The starting design is an antibody Fv modelled against P2-like prophage tail protein X from Oceanospirillales.

Target sequence: MTTVVTSQQGDTVDLICHRYGGTSDDVIAVYALNSGLCILGPVLPLGTRVTLPDFSTTASEQTNDTMLQLWD

Starting design: VH: EVQLVESGGGLVQPGGSLRLSCAASGYTFSVYYMNWVRQAPGKGLEWVGRIFPAASSTQYSGKFKGRFTISADTSKNTAYLQMNSLRAEDTAVYYCARLQFQRNGDSSVWGQGTLVTVSS VL: DIQMTQSPSSLSASVGDRVTITCRSSQSLLNDYGINFLEWYQQKPGKAPKLLIYKASNLQSGVPSRFSGSGSGTDFTLTISSLQPEDFATYYCFQYYSSPRTFGQGTKVEIK

Predicted structure:
């Protein structure tokens, strides 16, 4: 199963990979999962929906756990 | 149920070639990395490489210096390990595995392995 | 490449003993979001490896609670709080922080 995330201002696919627990090795896999993404250029428009490969579940859980720890 | 079944192992002479197959079922094959891992008799686990089938994107351990090639056929839900210029130290059980699939407690999935013996 | 060094290479223990296995990576496995890209596997003779611990400290579903993982960055520990007969096996740490992915050399846990 894969996860869909939304790009932030100034995001590249590489930055999104690192944010969600991947590396630069995953960039080609992300482009394969998202037809037409490369046409948008290296810096993605704000709010671009990006489907991530199998590292994305870990990153989603990480983000939620980190926020809870900081506010408790 | 996710299942991985390796095949194609056997006895081969040094310098020979062999292609291993990993038949996958129970999930969308094209959008998850497939890994090859080997284990020489009495030795530890060694990562060989992986493929993202939808993109044919591969990464390898440098130890194999282009002798091994990983490929996939998404129409057959099958990954392959092509091994060329085989040496005695390539004798091992070869596993295919779906690693780093940890969504909500899902485990890694391994095949049962296929033995490759490189001997005169 | 990230080297993974386990200690000890083997150990003998009795049923009921507390067992501790360490794994050291040559580079930090901790990302900017607080996740360690480290797994622990158990392997019994003639069987494929079985995942025990993911993200250094998370117990995989179906794994007994006597197993635990700890550590961060470069130093990691697998602990078995009370060794059971079925726990005699070889244990491997595995990093998936970067390519190539690498295993530790393994720690064999034997009956005393």
């Amino acid at each position: 199963m894969t996860t869909v995330v939304t790009s932030q201002q100034g995001d590249t696919v590489d930055l999104i990979c690192h944010r969600y627990g991947g590396t630069s090795d995953d960039v080609i896999a992300v482009y394969a999962l998202n037809s037409g993404l490369c046409i948008l250029g290296p810096v993605l428009p704000l709010g671009t929906r990006v489907t991530l490969p199998d590292f994305s579940t870990t990153a989603s859980e990480q983000t939620n756990d980190t926020m809870l720890q900081l506010w408790d | 149920e996710v299942q991985l079944v390796e095949s194609g192992g056997g006895l081969v002479q040094p310098g020979g070639s062999l292609r291993l197959s990993c038949a996958a079922s129970g999930y969308t094959f094209s959008v998850y990395y497939m890994n090859w891992v080997r284990q020489a008799p009495g030795k530890g686990l060694e990562w060989v490489g992986r493929i993202f089938p939808a993109a044919s994107s591969t990464q390898y351990s440098g130890k194999f210096k282009g002798r091994f090639t990983i490929s996939a056929d998404t129409s057959k839900n099958t990954a392959y390990l092509q091994m060329n210029s085989l040496r005695a130290e390539d004798t091992a059980v070869y596993y295919c595995a779906r690693l780093q699939f940890q969504r909500n407690g899902d485990s890694s999935v391994w095949g049962q392995g296929t033995l490759v013996t490189v001997s005169s | 490449d990230i080297q993974m060094t386990q200690s000890p290479s083997s150990l003998s223990a009795s049923v009921g003993d507390r067992v501790t296995i360490t794994c050291r990576s040559s580079q930090s496995l901790l990302n900017d979001y607080g996740i360690n890209f480290l797994e622990w596997y158990q392997q019994k003779p003639g069987k494929a490896p079985k995942l025990l611990i993911y993200k250094a400290s998370n117990l995989q579903s179906g794994v007994p609670s006597r197993f635990s993982g700890s550590g961060s960055g470069t130093d990691f520990t697998l602990t078995i709080s009370s060794l059971q007969p079925e726990d005699f096996a070889t244990y491997y740490c595995f990093q998936y922080y970067s390519s190539p992915r690498t295993f530790g050399q393994g720690t064999k846990v034997e009956i005393k």

All structures and outcomes here are computed, and no experiment supports them. Binder residues carry H: or L: for the heavy or light chain and are numbered sequentially along each; residues without a prefix belong to the target.

H:Arg50 and H:Tyr33 meet Asp26 with a salt bridge and a hydrogen bond, respectively, while L:Arg101 pairs with Asp25. H:Phe52 lies against Ala29, Leu33 and Pro53, and L:Tyr33 against His18, Arg19 and Gln62. This design is the first lead, and each mutant is built on and compared with the current lead.

Q: What does asparagine in place of H:Phe101 do?

A: Predicted affinity holds steady. This CDR-H3 phenylalanine only grazes Asp54, and asparagine finds no lasting partner, so there seems little to lose. The starting design stays.

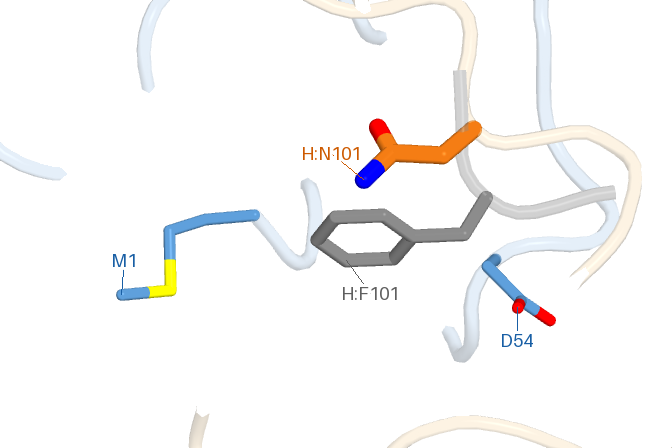
Asparagine (orange) in place of H:Phe101 (gray), with target residues Met1 and Asp54 in blue. Only one of the repeated predictions is pictured each time, with dashes for its possible hydrogen bonds; the description keeps to bonds found in a majority of the models.

Q: How does leucine in place of H:Ala54 fare?

A: Predicted affinity increases, and this mutant becomes the current lead. Alanine, in CDR-H2, scarcely reaches Ala32, whereas leucine rests against both Ala32 and Leu33. The longer side chain probably buries more of this nonpolar helix face.

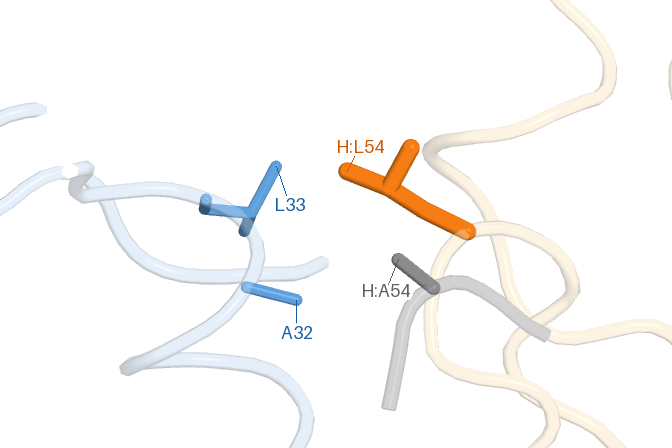
Leucine in place of H:Ala54, with Ala32 and Leu33.

Q: What follows from serine in place of H:Arg50?

A: Predicted affinity decreases. The CDR-H2 arginine forms a salt bridge with Asp26, and with serine the binder cannot be placed reliably. A short, neutral side chain presumably cannot stand in for that charge pair. Arginine stays.

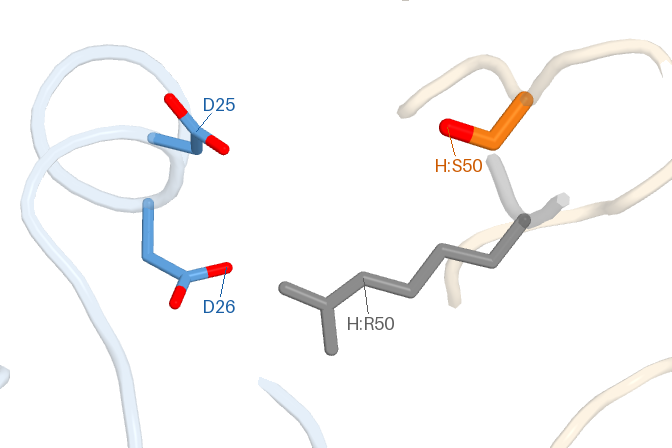
Serine in place of H:Arg50, with Asp25 and Asp26.

Q: What about histidine in place of H:Gln102?

A: Predicted affinity is about the same, so glutamine remains. From CDR-H3, it hydrogen-bonds to Met1, Thr3 and Pro53, mostly through their backbones. Histidine gives up those bonds but still touches Met1 and Asp54. The contacts do not explain why the loss is tolerated.

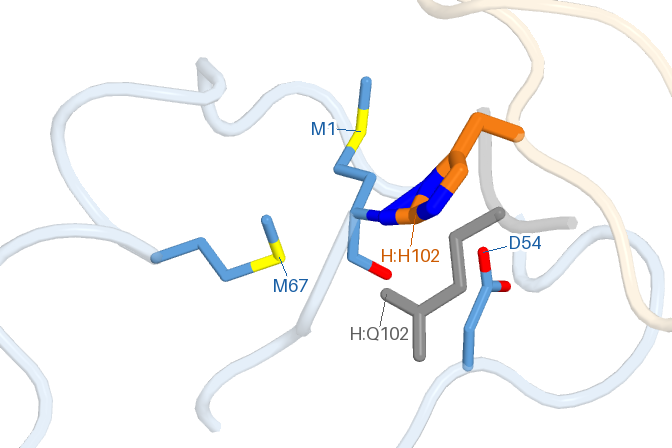
Histidine in place of H:Gln102, with the old binder laid onto the new pose beside Met1, Asp54 and Met67.

Q: How does leucine in place of H:Arg50 compare?

A: The mutant shows decreased predicted affinity and is set aside. The arginine that pairs with Asp26 is again gone, and no trustworthy pose emerges. Since neither small, polar serine nor bulkier, nonpolar leucine substitutes, arginine's charge and reach are probably what count.

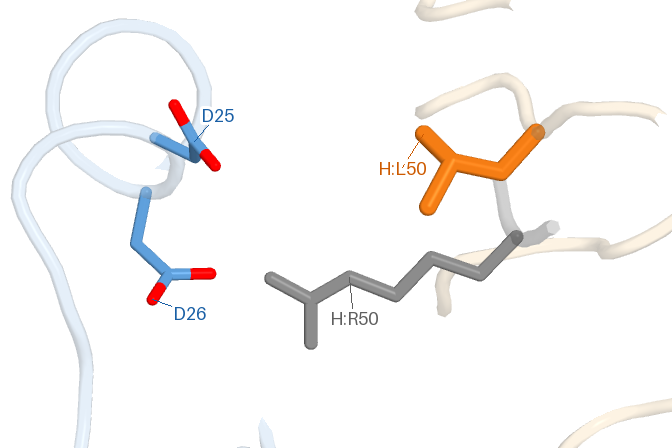
Leucine in place of H:Arg50, with Asp25 and Asp26.

Q: What happens with phenylalanine in place of L:Tyr33?

A: Predicted affinity increases, and the replacement is carried forward. In the design it displaces, this CDR-L1 tyrosine leans on Arg19 and hydrogen-bonds to it. Phenylalanine forgoes the bond but nestles against Leu15, His18 and Arg19, suggesting that a ring without a hydroxyl better suits the surface by Leu15. Elsewhere, L:Phe37 gains contact with Thr23 and H:Phe101 with Thr57, while hydrogen bonds to Asp54 and Thr57 disappear.

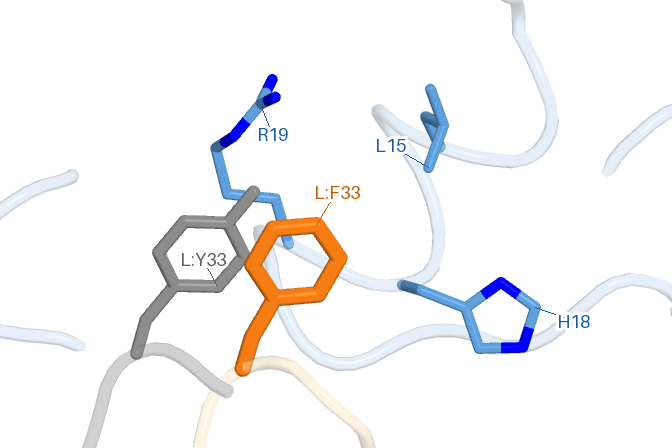
Phenylalanine in place of L:Tyr33, with Leu15, His18 and Arg19.

Q: And leucine in place of L:Phe33?

A: Predicted affinity decreases sharply, so phenylalanine is kept. Leucine loses Leu15 and His18 and merely brushes Arg19. The binder also shifts, separating H:Leu54 from target Leu33 and breaking the hydrogen bond from L:Asn31 to the His18 backbone. Hydrophobicity alone appears insufficient where a broad, flat ring fits.

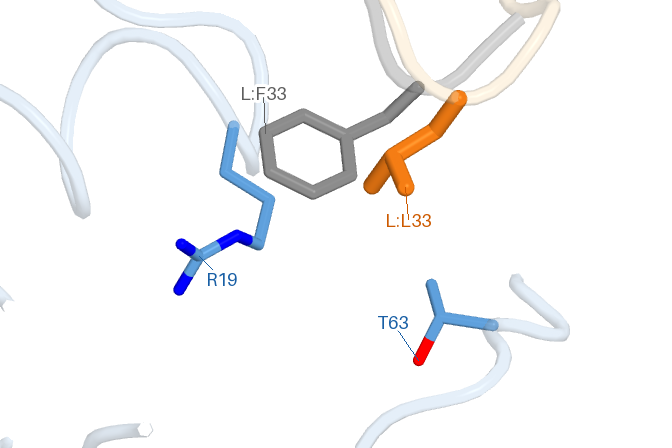
Leucine in place of L:Phe33, with the old binder laid onto the new pose beside Arg19 and Thr63.

Q: What is the effect of serine in place of H:Arg103?

A: Predicted affinity hardly moves, and the current lead stands. This CDR-H3 arginine only skims Met1, Thr3, Thr57 and Glu61; serine skims Met1. Unlike H:Arg50, it has no salt bridge to lose, which may explain the difference.

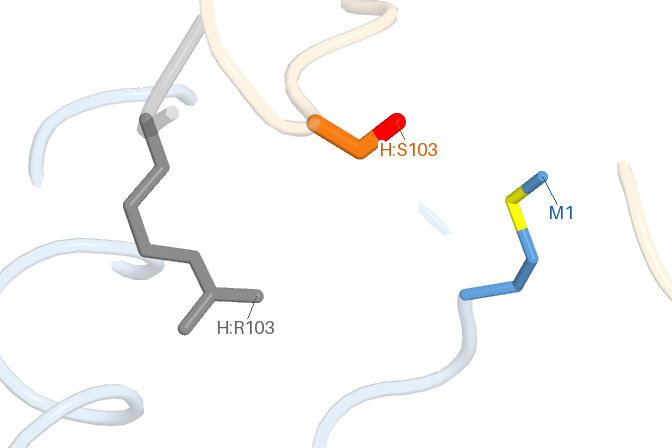
Serine in place of H:Arg103, with the old binder laid onto the new pose beside Met1.

Q: What does glycine in place of H:Ser57 do?

A: It decreases predicted affinity and is dropped. Serine, in CDR-H2, sits against Ile28, while glycine holds no consistent contact. Losing the side chain, and perhaps loosening the loop, seems to outweigh hydrogen bonds gained elsewhere with Asp25 and Asp54.

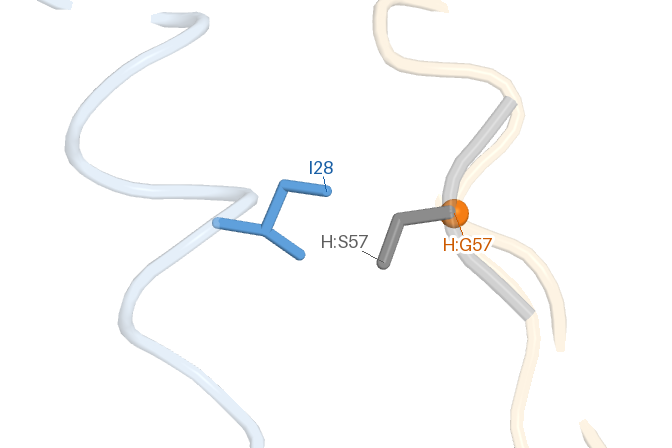
Glycine in place of H:Ser57, with Ile28.

Q: How does serine in place of H:Tyr32 turn out?

A: Predicted affinity increases, making this mutant the current lead. The CDR-H1 tyrosine lies against Met1 and Asp54, whereas serine hydrogen-bonds to Asp54. In addition, H:Arg98 gains a salt bridge to Asp54, H:Phe101 trades Thr57 for Asp54, and the backbones of H:Gln100 and Ser56 form a hydrogen bond. Removing the bulky ring plausibly lets CDR-H3 engage this target loop more closely.

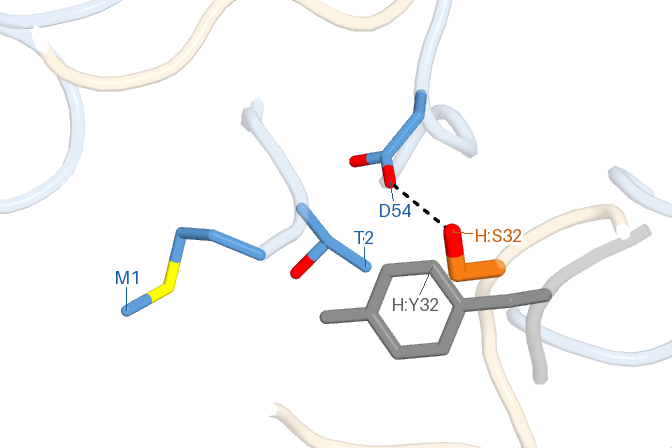
Serine in place of H:Tyr32, with Met1, Thr2 and Asp54.

Q: What comes of leucine in place of L:Tyr97?

A: There is no clear change in predicted affinity, and tyrosine stays. Either side chain makes only glancing contact with Thr23, so this CDR-L3 position looks peripheral.

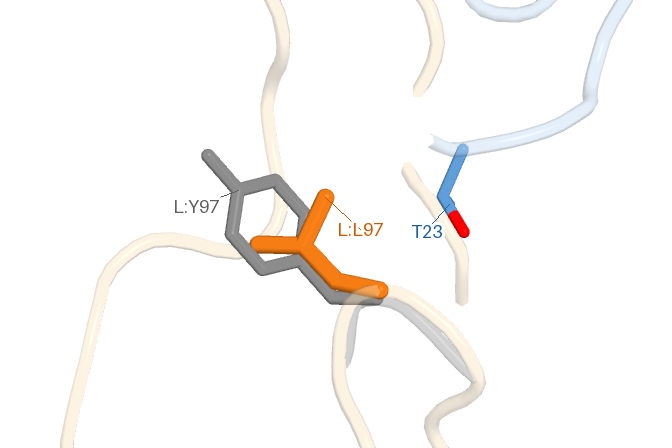
Leucine in place of L:Tyr97, with Thr23.

Q: What happens now with tyrosine in place of L:Phe33?

A: Restoring the hydroxyl decreases predicted affinity. Tyrosine keeps His18 and Arg19 but loses Leu15, and L:Phe37 parts from Thr23. New contacts from H:Tyr27 and H:Arg98 to Asp72 apparently do not compensate. Phenylalanine is retained, its advantage again consistent with a nonpolar fit against Leu15.

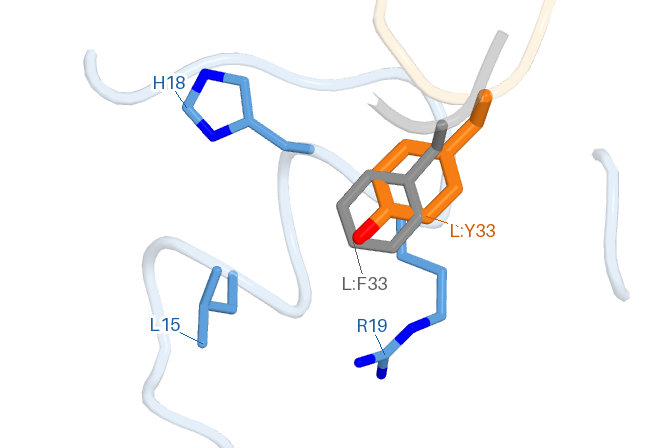
Tyrosine in place of L:Phe33, with Leu15, His18 and Arg19.

Q: How about glutamate in place of H:Val31?

A: Predicted affinity stays level. Valine, in CDR-H1, touches Thr2 and Leu33. Glutamate keeps Leu33, perhaps through the nonpolar stem of its side chain, but forms no salt bridge. The replacement is not adopted.

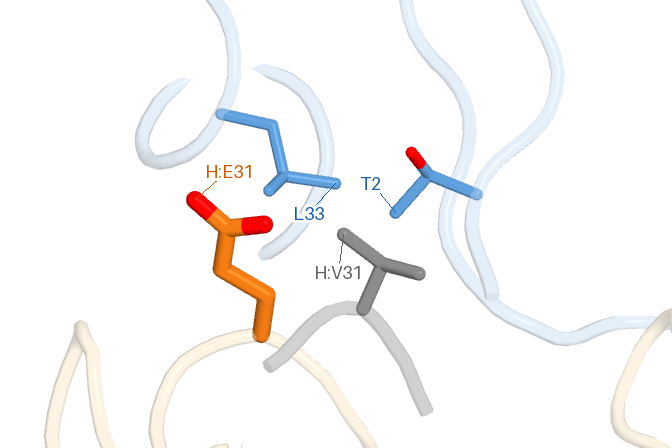
Glutamate in place of H:Val31, with Thr2 and Leu33.

Q: What does histidine in place of H:Gln102 do in the current lead?

A: Predicted affinity is again essentially unchanged, and glutamine stays. Glutamine now rests on Thr57, and so does histidine, suggesting that either can supply this contact. H:Gln100 loses its hold on Ser56, and H:Gln59 on Asp25, without evident cost.

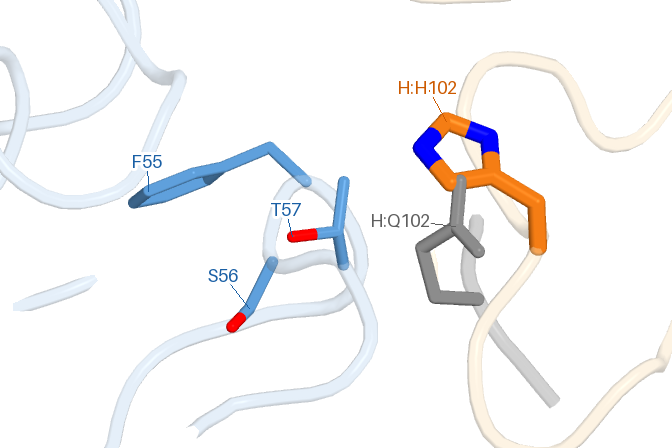
Histidine in place of H:Gln102, with Phe55, Ser56 and Thr57.

Q: How does asparagine in place of H:Tyr33 fare?

A: A decrease in predicted affinity leaves the current lead as it is. This CDR-H1 tyrosine hydrogen-bonds to Asp26 and presses against both Asp26 and Pro53. Asparagine can also donate hydrogen bonds, but it hardly reaches Asp26 and is probably too short for either role.

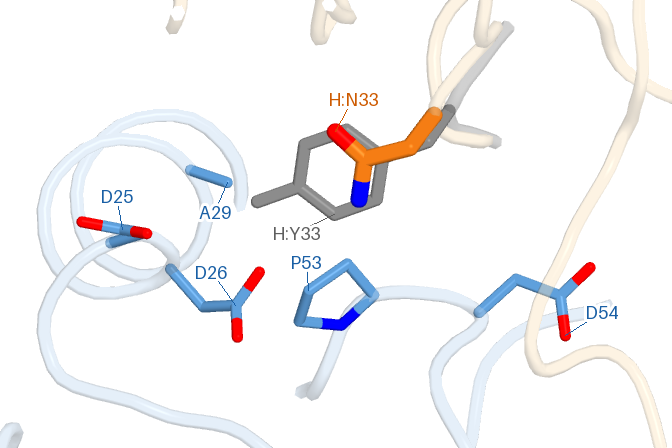
Asparagine in place of H:Tyr33, with Asp25, Asp26, Ala29, Pro53 and Asp54.

Q: What results from glutamate in place of H:Ser57?

A: Predicted affinity remains comparable, so serine is kept. Glutamate preserves the contact with Ile28, and H:Arg50 adds a hydrogen bond to the Asp25 backbone. Together with the glycine mutant, this suggests that having a side chain against Ile28 matters more than its exact identity.

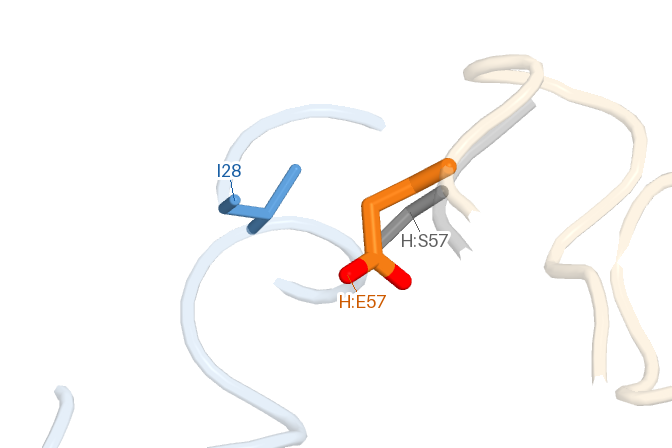
Glutamate in place of H:Ser57, with Ile28.

The best design overall carries leucine in place of H:Ala54, phenylalanine in place of L:Tyr33 and serine in place of H:Tyr32. Its predicted affinity is greatly increased over the start, although its interface is modelled with only moderate confidence.

Final design: VH: EVQLVESGGGLVQPGGSLRLSCAASGYTFSVSYMNWVRQAPGKGLEWVGRIFPLASSTQYSGKFKGRFTISADTSKNTAYLQMNSLRAEDTAVYYCARLQFQRNGDSSVWGQGTLVTVSS VL: DIQMTQSPSSLSASVGDRVTITCRSSQSLLNDFGINFLEWYQQKPGKAPKLLIYKASNLQSGVPSRFSGSGSGTDFTLTISSLQPEDFATYYCFQYYSSPRTFGQGTKVEIK

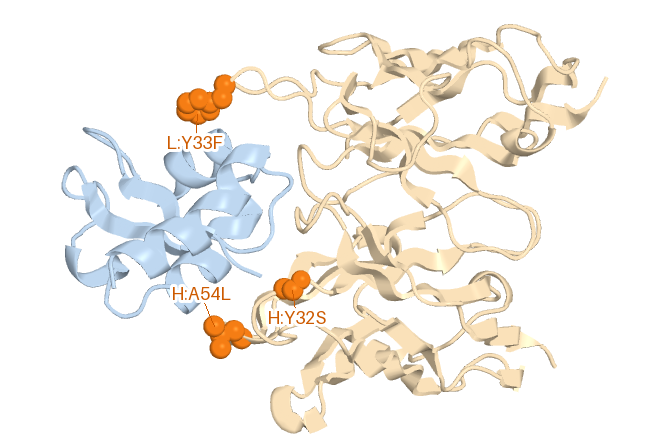
The final complex, with the target pale blue, the binder pale orange and side chains that differ from the start as orange spheres.

Against this target, the predictions favor giving Asp26 and Asp54 each a positive charge and a hydrogen-bond donor: H:Arg50 and the long H:Tyr33 for Asp26, and H:Arg98 and the small H:Ser32 for Asp54. They also favor sizeable nonpolar side chains, H:Phe52 and H:Leu54, over Ala29, Ala32 and Leu33, and a plain aromatic ring, L:Phe33, against Leu15, His18 and Arg19.

They argue against neutralizing H:Arg50, shortening H:Tyr33, removing the side chain of H:Ser57, restoring tyrosine at H:Ser32, or exchanging L:Phe33 for leucine or tyrosine. The replacements tried at H:Val31, H:Phe101, H:Gln102, H:Arg103 and L:Tyr97 are tolerated but offer no predicted gain.